A Minibinder on a Helical Bacterial Domain, One Swap at a Time

The target is a conserved domain protein from the bacterium Methylocaldum marinum, and the binder is a designed minibinder of 73 residues. The structures here were computed, and whether each change helped, hurt or made no difference to binding was also judged by computation, not by experiment.

Target sequence: MIVFFAVFLLAGCSSKEKTTLKEALLAKFKDDSDLKDYKLDPETIADCVVSEIGNALPGFAGDPRRDQYFEAYTRFVNAKSPADAEKAVADYQHLFGSIKEARHAALSVTDHVMTCMGKGVAMAGDDKAEGN

Starting design: QRALFRRLLRAVLRRGISSFSPPEIQFLDSILDDDGDDDDDDDARLRKMRAFLYYLAENDPAAFFAVIFNFLA

Predicted complex (target, then binder):
């Protein structure tokens, strides 16, 4: 019963740009060999990465720039080549204040993916216990 | 961490070692030679690889984008 209430409320508040980012990430993760090897659910990892990105954004829910940030990150994820990734970062650098900060934002996607995969791998027991 | 380090290393190596400058290769060599602390080696190597990516972002953007593109490819 509580799960249905949460789904109902969320369906009324979803961002198109946030959903598009999740779909772009999921397309990358569905065939990812590392996720398969460690039995990590692609949708769970994509949800984690979107959440990490959203938590790092400036402003609150409803800030009109949040959708522009999600659009930028979707372009970073969907890049067709290294040159396309560089162009995407340059095209969106105004959101990040400078080209250097925009490159760091693109790197943050790599960081979030590693964070999310690391959490999933820790549950699978790949981490060694510290100090025991 | 070993899986994550291996994924990053695969992204770097997919570009080809000859595509990196001598200082970049030296940086990579220092990461690969880290073998003194078994329990923290994977975390330390991941931190050094992340530092390498920040170095590329500032000093060799073409290499930077090749690596981060390969990471998701």
């Amino acid at each position: 019963m509580i799960v249905f209430f949460a789904v109902f409320l969320l369906a009324g508040c979803s961002s198109k740009e946030k959903t598009t980012l999740k779909e772009a990430l999921l397309a990358k993760f569905k065939d990812d060999s590392d996720l398969k090897d460690y039995k990590l659910d692609p949708e769970t990892i994509a949800d984690c990465v979107v959440s990490e990105i959203g938590n790092a954004l400036p402003g609150f829910a409803g800030d009109p720039r949040r959708d522009q940030y999600f659009e930028a990150y979707t372009r970073f994820v969907n890049a067709k080549s290294p040159a396309d990734a560089e162009k995407a970062v340059a095209d969106y650098q105004h959101l990040f204040g400078s080209i250097k900060e925009a490159r760091h934002a693109a790197l943050s996607v790599t960081d979030h993916v590693m964070t999310c995969m690391g959490k999933g791998v820790a549950m699978a027991g790949d981490d060694k216990a510290e100090g025991n | 961490q070993r899986a994550l380090f291996r994924r990053l290393l695969r992204a770097v190596l997919r570009r080809g070692i000859s595509s990196f400058s001598p200082p970049e290769i030296q940086f990579l060599d220092s990461i690969l030679d880290d073998d003194g602390d078994d329990d923290d080696d994977d975390d330390a190597r991941l931190r050094k690889m992340r530092a390498f990516l920040y170095y590329l972002a500032e000093n060799d953007p073409a290499a930077f984008f090749a690596v981060i593109f390969n990471f998701l490819a």

The starting design was modelled against a largely helical face of the target, using three of its own helices. On helix 1, arginine 7 and arginine 10 formed salt bridges with acidic residues of the target, Asp32 and Asp34, while leucine 4 and leucine 8 lay against the target's Met114. On helix 3, arginine 50 paired with the target's Asp111, and leucine 53 and tyrosine 54 covered Leu107. Helix 4 brought a row of phenylalanines, at positions 64, 65, 69 and 71, to a mostly greasy surface. The interface therefore combined charge pairs on one side with hydrophobic packing on the other. Each variant below was made from the best design so far and compared with it.

The first variant took phenylalanine 65 to leucine. This helix 4 residue sat among the target's Pro82, Ala85, Glu86, Val89 and Arg103. The variant was predicted to bind far more weakly, and the starting design was kept. Leucine still touched Glu86 but lost its steady contact with the other four. The likely reason is size: leucine is smaller than phenylalanine and lacks its flat ring.

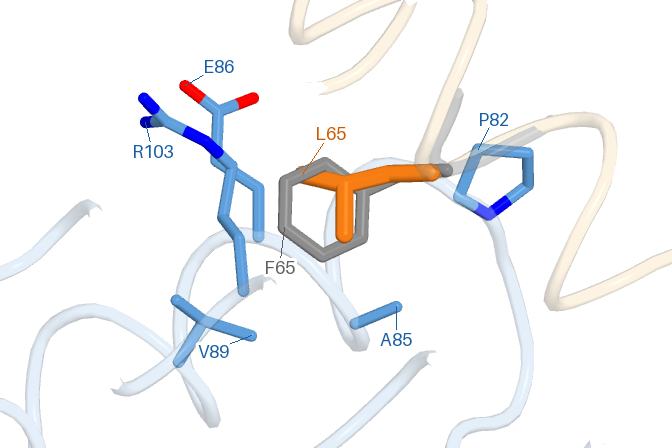
Phenylalanine 65 (gray) to leucine (orange), with the target's Pro82, Ala85, Glu86, Val89 and Arg103 in blue. Dashes in these pictures mark polar contacts in a single prediction; the text goes by what most predictions agree on, which may be fewer bonds.

Next came two swaps on helix 4, phenylalanine 69 to tyrosine and phenylalanine 71 to leucine. Phenylalanine 69 had rested on the target's Lys80, Ser81 and Pro82, and phenylalanine 71 on Thr110, Val113 and Met114. With both in place, the modelled interface deteriorated, so neither was kept. Tyrosine 69 held its old contacts and added a hydrogen bond to the backbone of Lys80, whereas leucine 71 kept only Thr110. The lost packing at 71 may explain the result, but the two swaps were not tested apart.

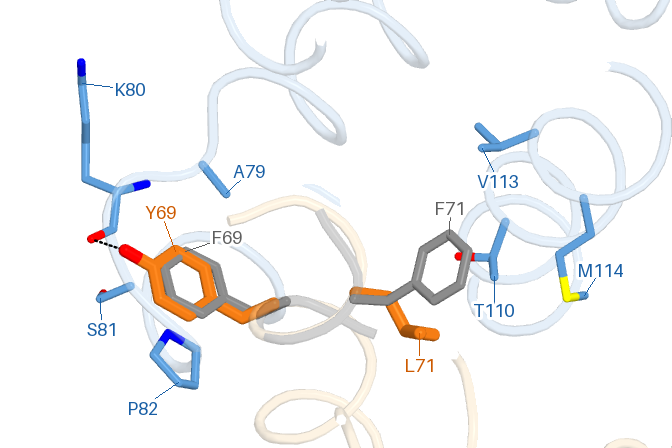
Phenylalanine 69 to tyrosine and phenylalanine 71 to leucine, near the target's Ala79, Lys80, Ser81, Pro82, Thr110, Val113 and Met114.

Position 65 was then changed from phenylalanine to proline, with the same five target residues around the original ring. Predicted binding fell sharply, and the starting design remained the best design so far. The model could not place the altered binder reliably, so there were no new contacts to read. Proline fits poorly inside a helix and has no aromatic ring, and either could be to blame.

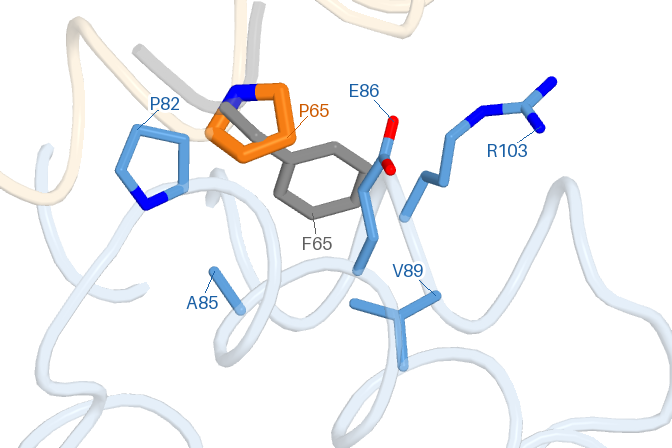
Phenylalanine 65 to proline, with the target's Pro82, Ala85, Glu86, Val89 and Arg103.

On helix 3, arginine 50 was swapped to glutamine. The arginine had formed a salt bridge with the target's Asp111 and leaned on Met114. Predicted binding was essentially unchanged, and the swap was not carried forward. Glutamine kept the contact with Met114 and replaced the salt bridge with a hydrogen bond to Asp111. A polar, uncharged partner was apparently enough for this aspartate.

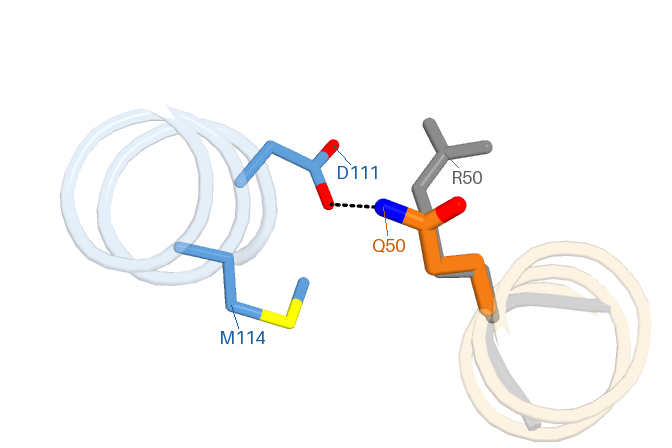
Arginine 50 to glutamine, beside the target's Asp111 and Met114.

Another variant paired glutamine 1 to asparagine with proline 61 to aspartate. Residue 1, in a loop, had no steady contact with the target, while proline 61, on helix 4, lay against the target's Arg103. The pair was predicted to bind more weakly and was set aside. Asparagine 1 still touched nothing steadily. Aspartate 61 gained a salt bridge with Arg103 but also put a negative charge close to the target's Glu86, and that repulsion may have outweighed the gain.

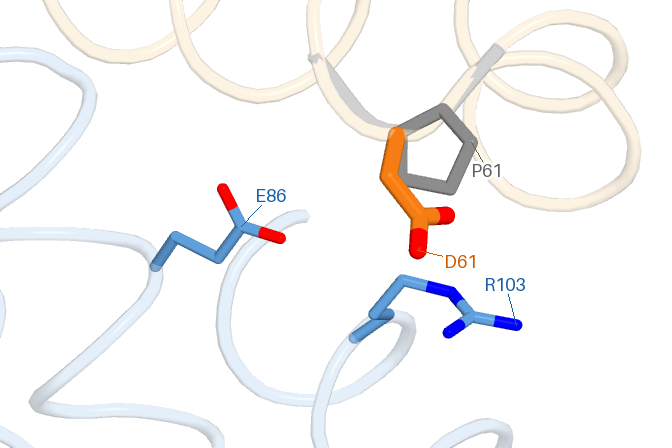
Proline 61 to aspartate, near the target's Glu86 and Arg103.

Phenylalanine 65 was also swapped to valine, a smaller, branched hydrophobic residue. The computed outcome was a large loss, and the starting design still stood. Valine kept Pro82, Ala85 and Glu86 but no longer reached Val89 or Arg103. It is greasy enough for the site but probably too small to fill it.

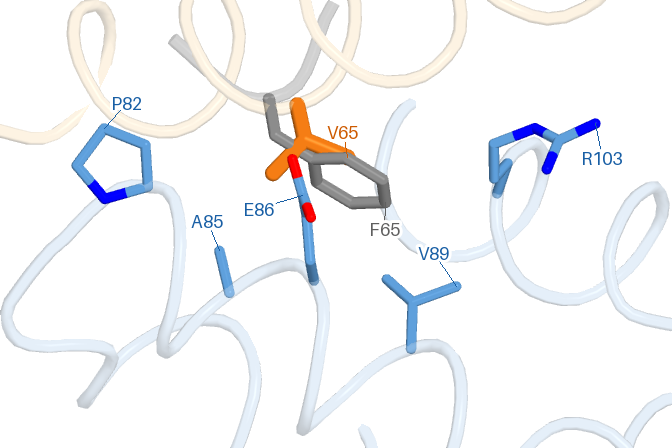
Phenylalanine 65 to valine, with the target's Pro82, Ala85, Glu86, Val89 and Arg103.

At the start of helix 1, alanine 3 was swapped to leucine. The alanine's one steady contact was the target's Tyr38. This variant was predicted to bind more tightly and became the best design so far. Leucine 3 kept Tyr38 and added Asp34 and Met117. Elsewhere, glutamate 58 of the binder gained a hydrogen bond to the target's His104, while leucine 4 lost its contact with Met117. The larger greasy side chain probably covered more of the surface than alanine could.

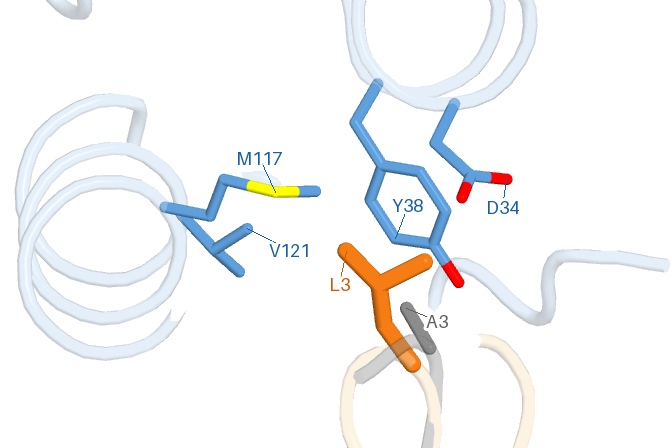
Alanine 3 to leucine, near the target's Asp34, Tyr38, Met117 and Val121.

With leucine 3 in place, phenylalanine 65 to leucine was tried once more. The ring still lay against Pro82, Ala85, Glu86, Val89 and Arg103. Even on the new background, the modelled interface deteriorated badly, and the swap was dropped. As before, leucine kept only Glu86. The improvement on helix 1 evidently did not make up for a smaller side chain here.

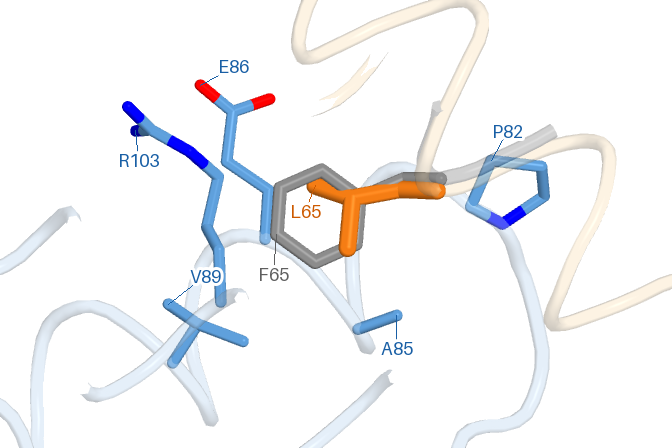
Phenylalanine 65 to leucine in the design carrying leucine 3, with the target's Pro82, Ala85, Glu86, Val89 and Arg103.

Leucine 53, on helix 3, had packed against the target's Leu107, and it was swapped to arginine. The variant was predicted to bind more weakly, so leucine stayed. On paper the arginine looked well connected: it still touched Leu107, and it added a hydrogen bond to Thr110 and a salt bridge with Asp111. However, arginine 50 already paired with Asp111 and now lost its contact with Met114. A second positive charge probably added little in a spot that suits a greasy residue.

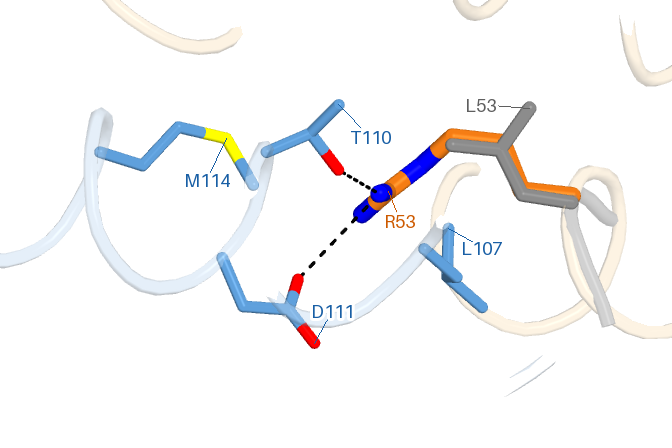
Leucine 53 to arginine, with the target's Leu107, Thr110, Asp111 and Met114.

Leucine 4, on helix 1, was changed to isoleucine; the leucine had rested on the target's Met114. The computed result was about level, and leucine was retained. Isoleucine touched both Met114 and Met117, while the hydrogen bond between glutamate 58 and His104 disappeared. The two side chains are alike in size and greasiness, which fits the small effect.

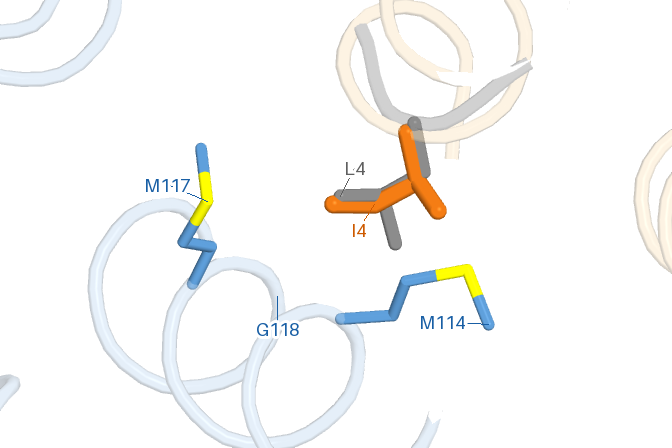
Leucine 4 to isoleucine, near the target's Met114, Met117 and Gly118.

Two swaps then came together: leucine 8 to tyrosine on helix 1, and tyrosine 54 to valine on helix 3. Leucine 8 had covered the target's Met114, and tyrosine 54 had covered His104 and Leu107. The combination was predicted to bind more weakly and was not kept. Tyrosine 8 held Met114 and gained contact and a hydrogen bond with Thr110, but valine 54 kept only His104. Losing the larger aromatic at 54 is a plausible cause, though the pair cannot be separated.

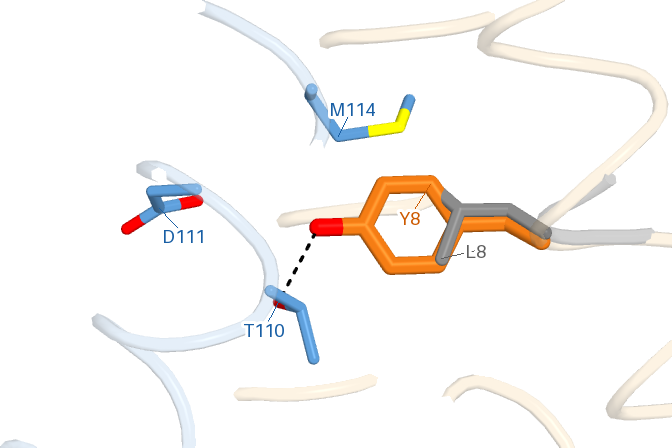
Leucine 8 to tyrosine, near the target's Thr110, Asp111 and Met114.

Arginine 7, on helix 1, was swapped to leucine. The arginine had formed salt bridges with the target's Asp32 and Asp34 and had packed on Met117. Predicted binding dropped by a large margin, and arginine was kept. Leucine still touched Asp34 and Met117, but both salt bridges were gone. A greasy side chain cannot answer two negative charges, which is probably what mattered.

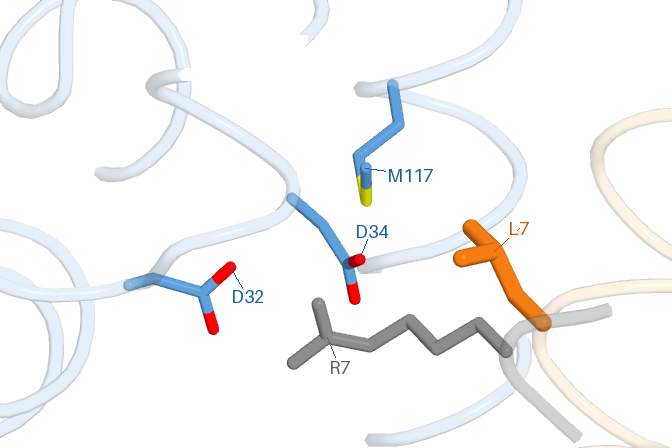
Arginine 7 to leucine, beside the target's Asp32, Asp34 and Met117.

The following variant joined glutamine 1 to serine with leucine 53 to phenylalanine. Glutamine 1 had only grazed the target's Gly118, and leucine 53 had packed on Leu107. The modelled interface improved, and both swaps were carried into the best design so far. Serine 1 made no steady contact. Phenylalanine 53 still lay on Leu107, and the neighboring tyrosine 54 gained a hydrogen bond to Asp111. The broader aromatic surface at 53 may have helped, but the swaps were not tested separately.

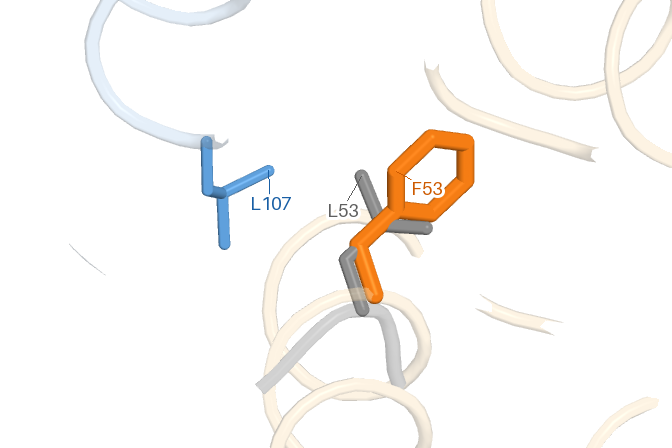
Leucine 53 to phenylalanine, against the target's Leu107.

Arginine 50 to lysine was combined with isoleucine 68 to leucine, on helix 4. The arginine had its salt bridge with Asp111 and its contact with Met114; isoleucine 68 only skimmed Ala106, Leu107 and Thr110. Predicted binding held steady, and neither swap was adopted. Lysine 50 kept Met114 but not the salt bridge, and leucine 68 settled on Ala106. Tyrosine 54 also lost its hydrogen bond to Asp111. The contacts do not show why these losses cost so little.

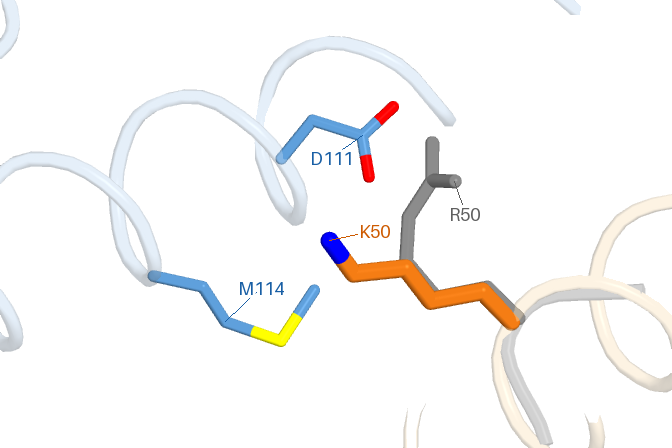
Arginine 50 to lysine, near the target's Asp111 and Met114.

Leucine 46, on helix 3, was swapped to valine. The leucine had made only slight contact with the target's Met114. The two designs came out roughly equal, and leucine stayed. Valine touched Met114 just as lightly, and the hydrogen bond from tyrosine 54 to Asp111 was lost. A small trim at the edge of the interface would be expected to matter little.

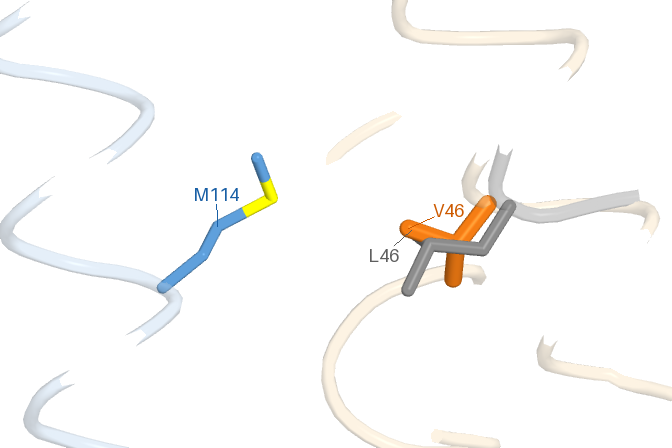
Leucine 46 to valine, near the target's Met114.

Aspartate 39, also on helix 3, was changed to glutamate. It had no steady contact with the target. No meaningful difference was predicted, and aspartate was kept. Glutamate made no steady contact either, and it carries the same negative charge, so a neutral result is unsurprising.

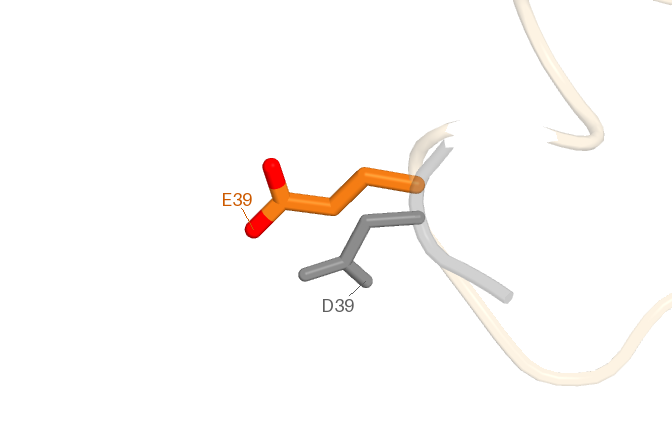
Aspartate 39 to glutamate, with no target residue close enough to be drawn.

Phenylalanine 65 to asparagine was tried together with phenylalanine 69 to tryptophan. Residue 65 had its usual five partners, and residue 69 lay on the target's Ala79, Lys80, Ser81 and Pro82. The double variant was predicted to bind far more weakly and was rejected. Tryptophan 69 kept all its contacts and added a hydrogen bond to the backbone of Ala79, but asparagine 65 kept only Glu86. A small polar residue at 65 is the likelier culprit, given the losses already seen there.

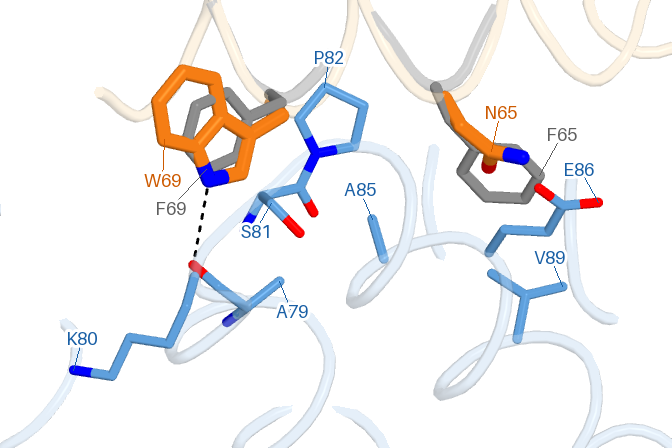
Phenylalanine 65 to asparagine and phenylalanine 69 to tryptophan, near the target's Ala79, Lys80, Ser81, Pro82, Ala85, Glu86 and Val89.

The best design overall was therefore the one carrying serine 1, leucine 3 and phenylalanine 53. It was predicted to bind far more tightly than the starting design.

Final design: SRLLFRRLLRAVLRRGISSFSPPEIQFLDSILDDDGDDDDDDDARLRKMRAFFYYLAENDPAAFFAVIFNFLA

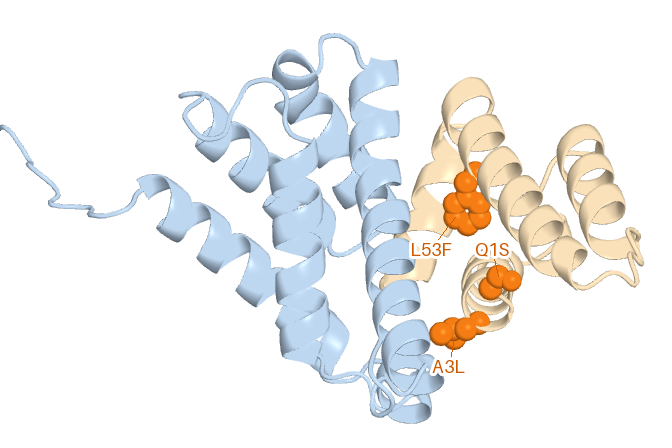
The whole final complex, with the target in pale blue, the binder in pale orange, and the side chains that differ from the start as orange spheres.

What this target wants, according to the predictions, is first of all a phenylalanine at position 65, among Pro82, Ala85, Glu86, Val89 and Arg103. Leucine, valine and proline each brought a large predicted loss there, as did asparagine alongside a second swap. Position 7 calls for a positive charge facing Asp32 and Asp34, and leucine was a poor substitute. Position 3 favors a larger greasy residue over alanine.

Position 53 favors a greasy side chain on Leu107. Arginine did worse there despite new polar contacts, and phenylalanine appeared in an improved design, though together with a change at position 1. Position 50 is more forgiving: glutamine was predicted to match arginine, and lysine did so in a paired variant. Leucine and isoleucine looked interchangeable at position 4, and small changes at positions 39 and 46 made little difference.

Some cautions are less certain because the swaps came in pairs. The predictions give reason to avoid a negative charge at 61, near Glu86, and to be wary of shrinking the aromatics at 54 and 71. The broader lesson is that a new hydrogen bond or salt bridge did not guarantee a better prediction. In this series, filling the greasy sites and keeping the charge at position 7 appeared to count for more.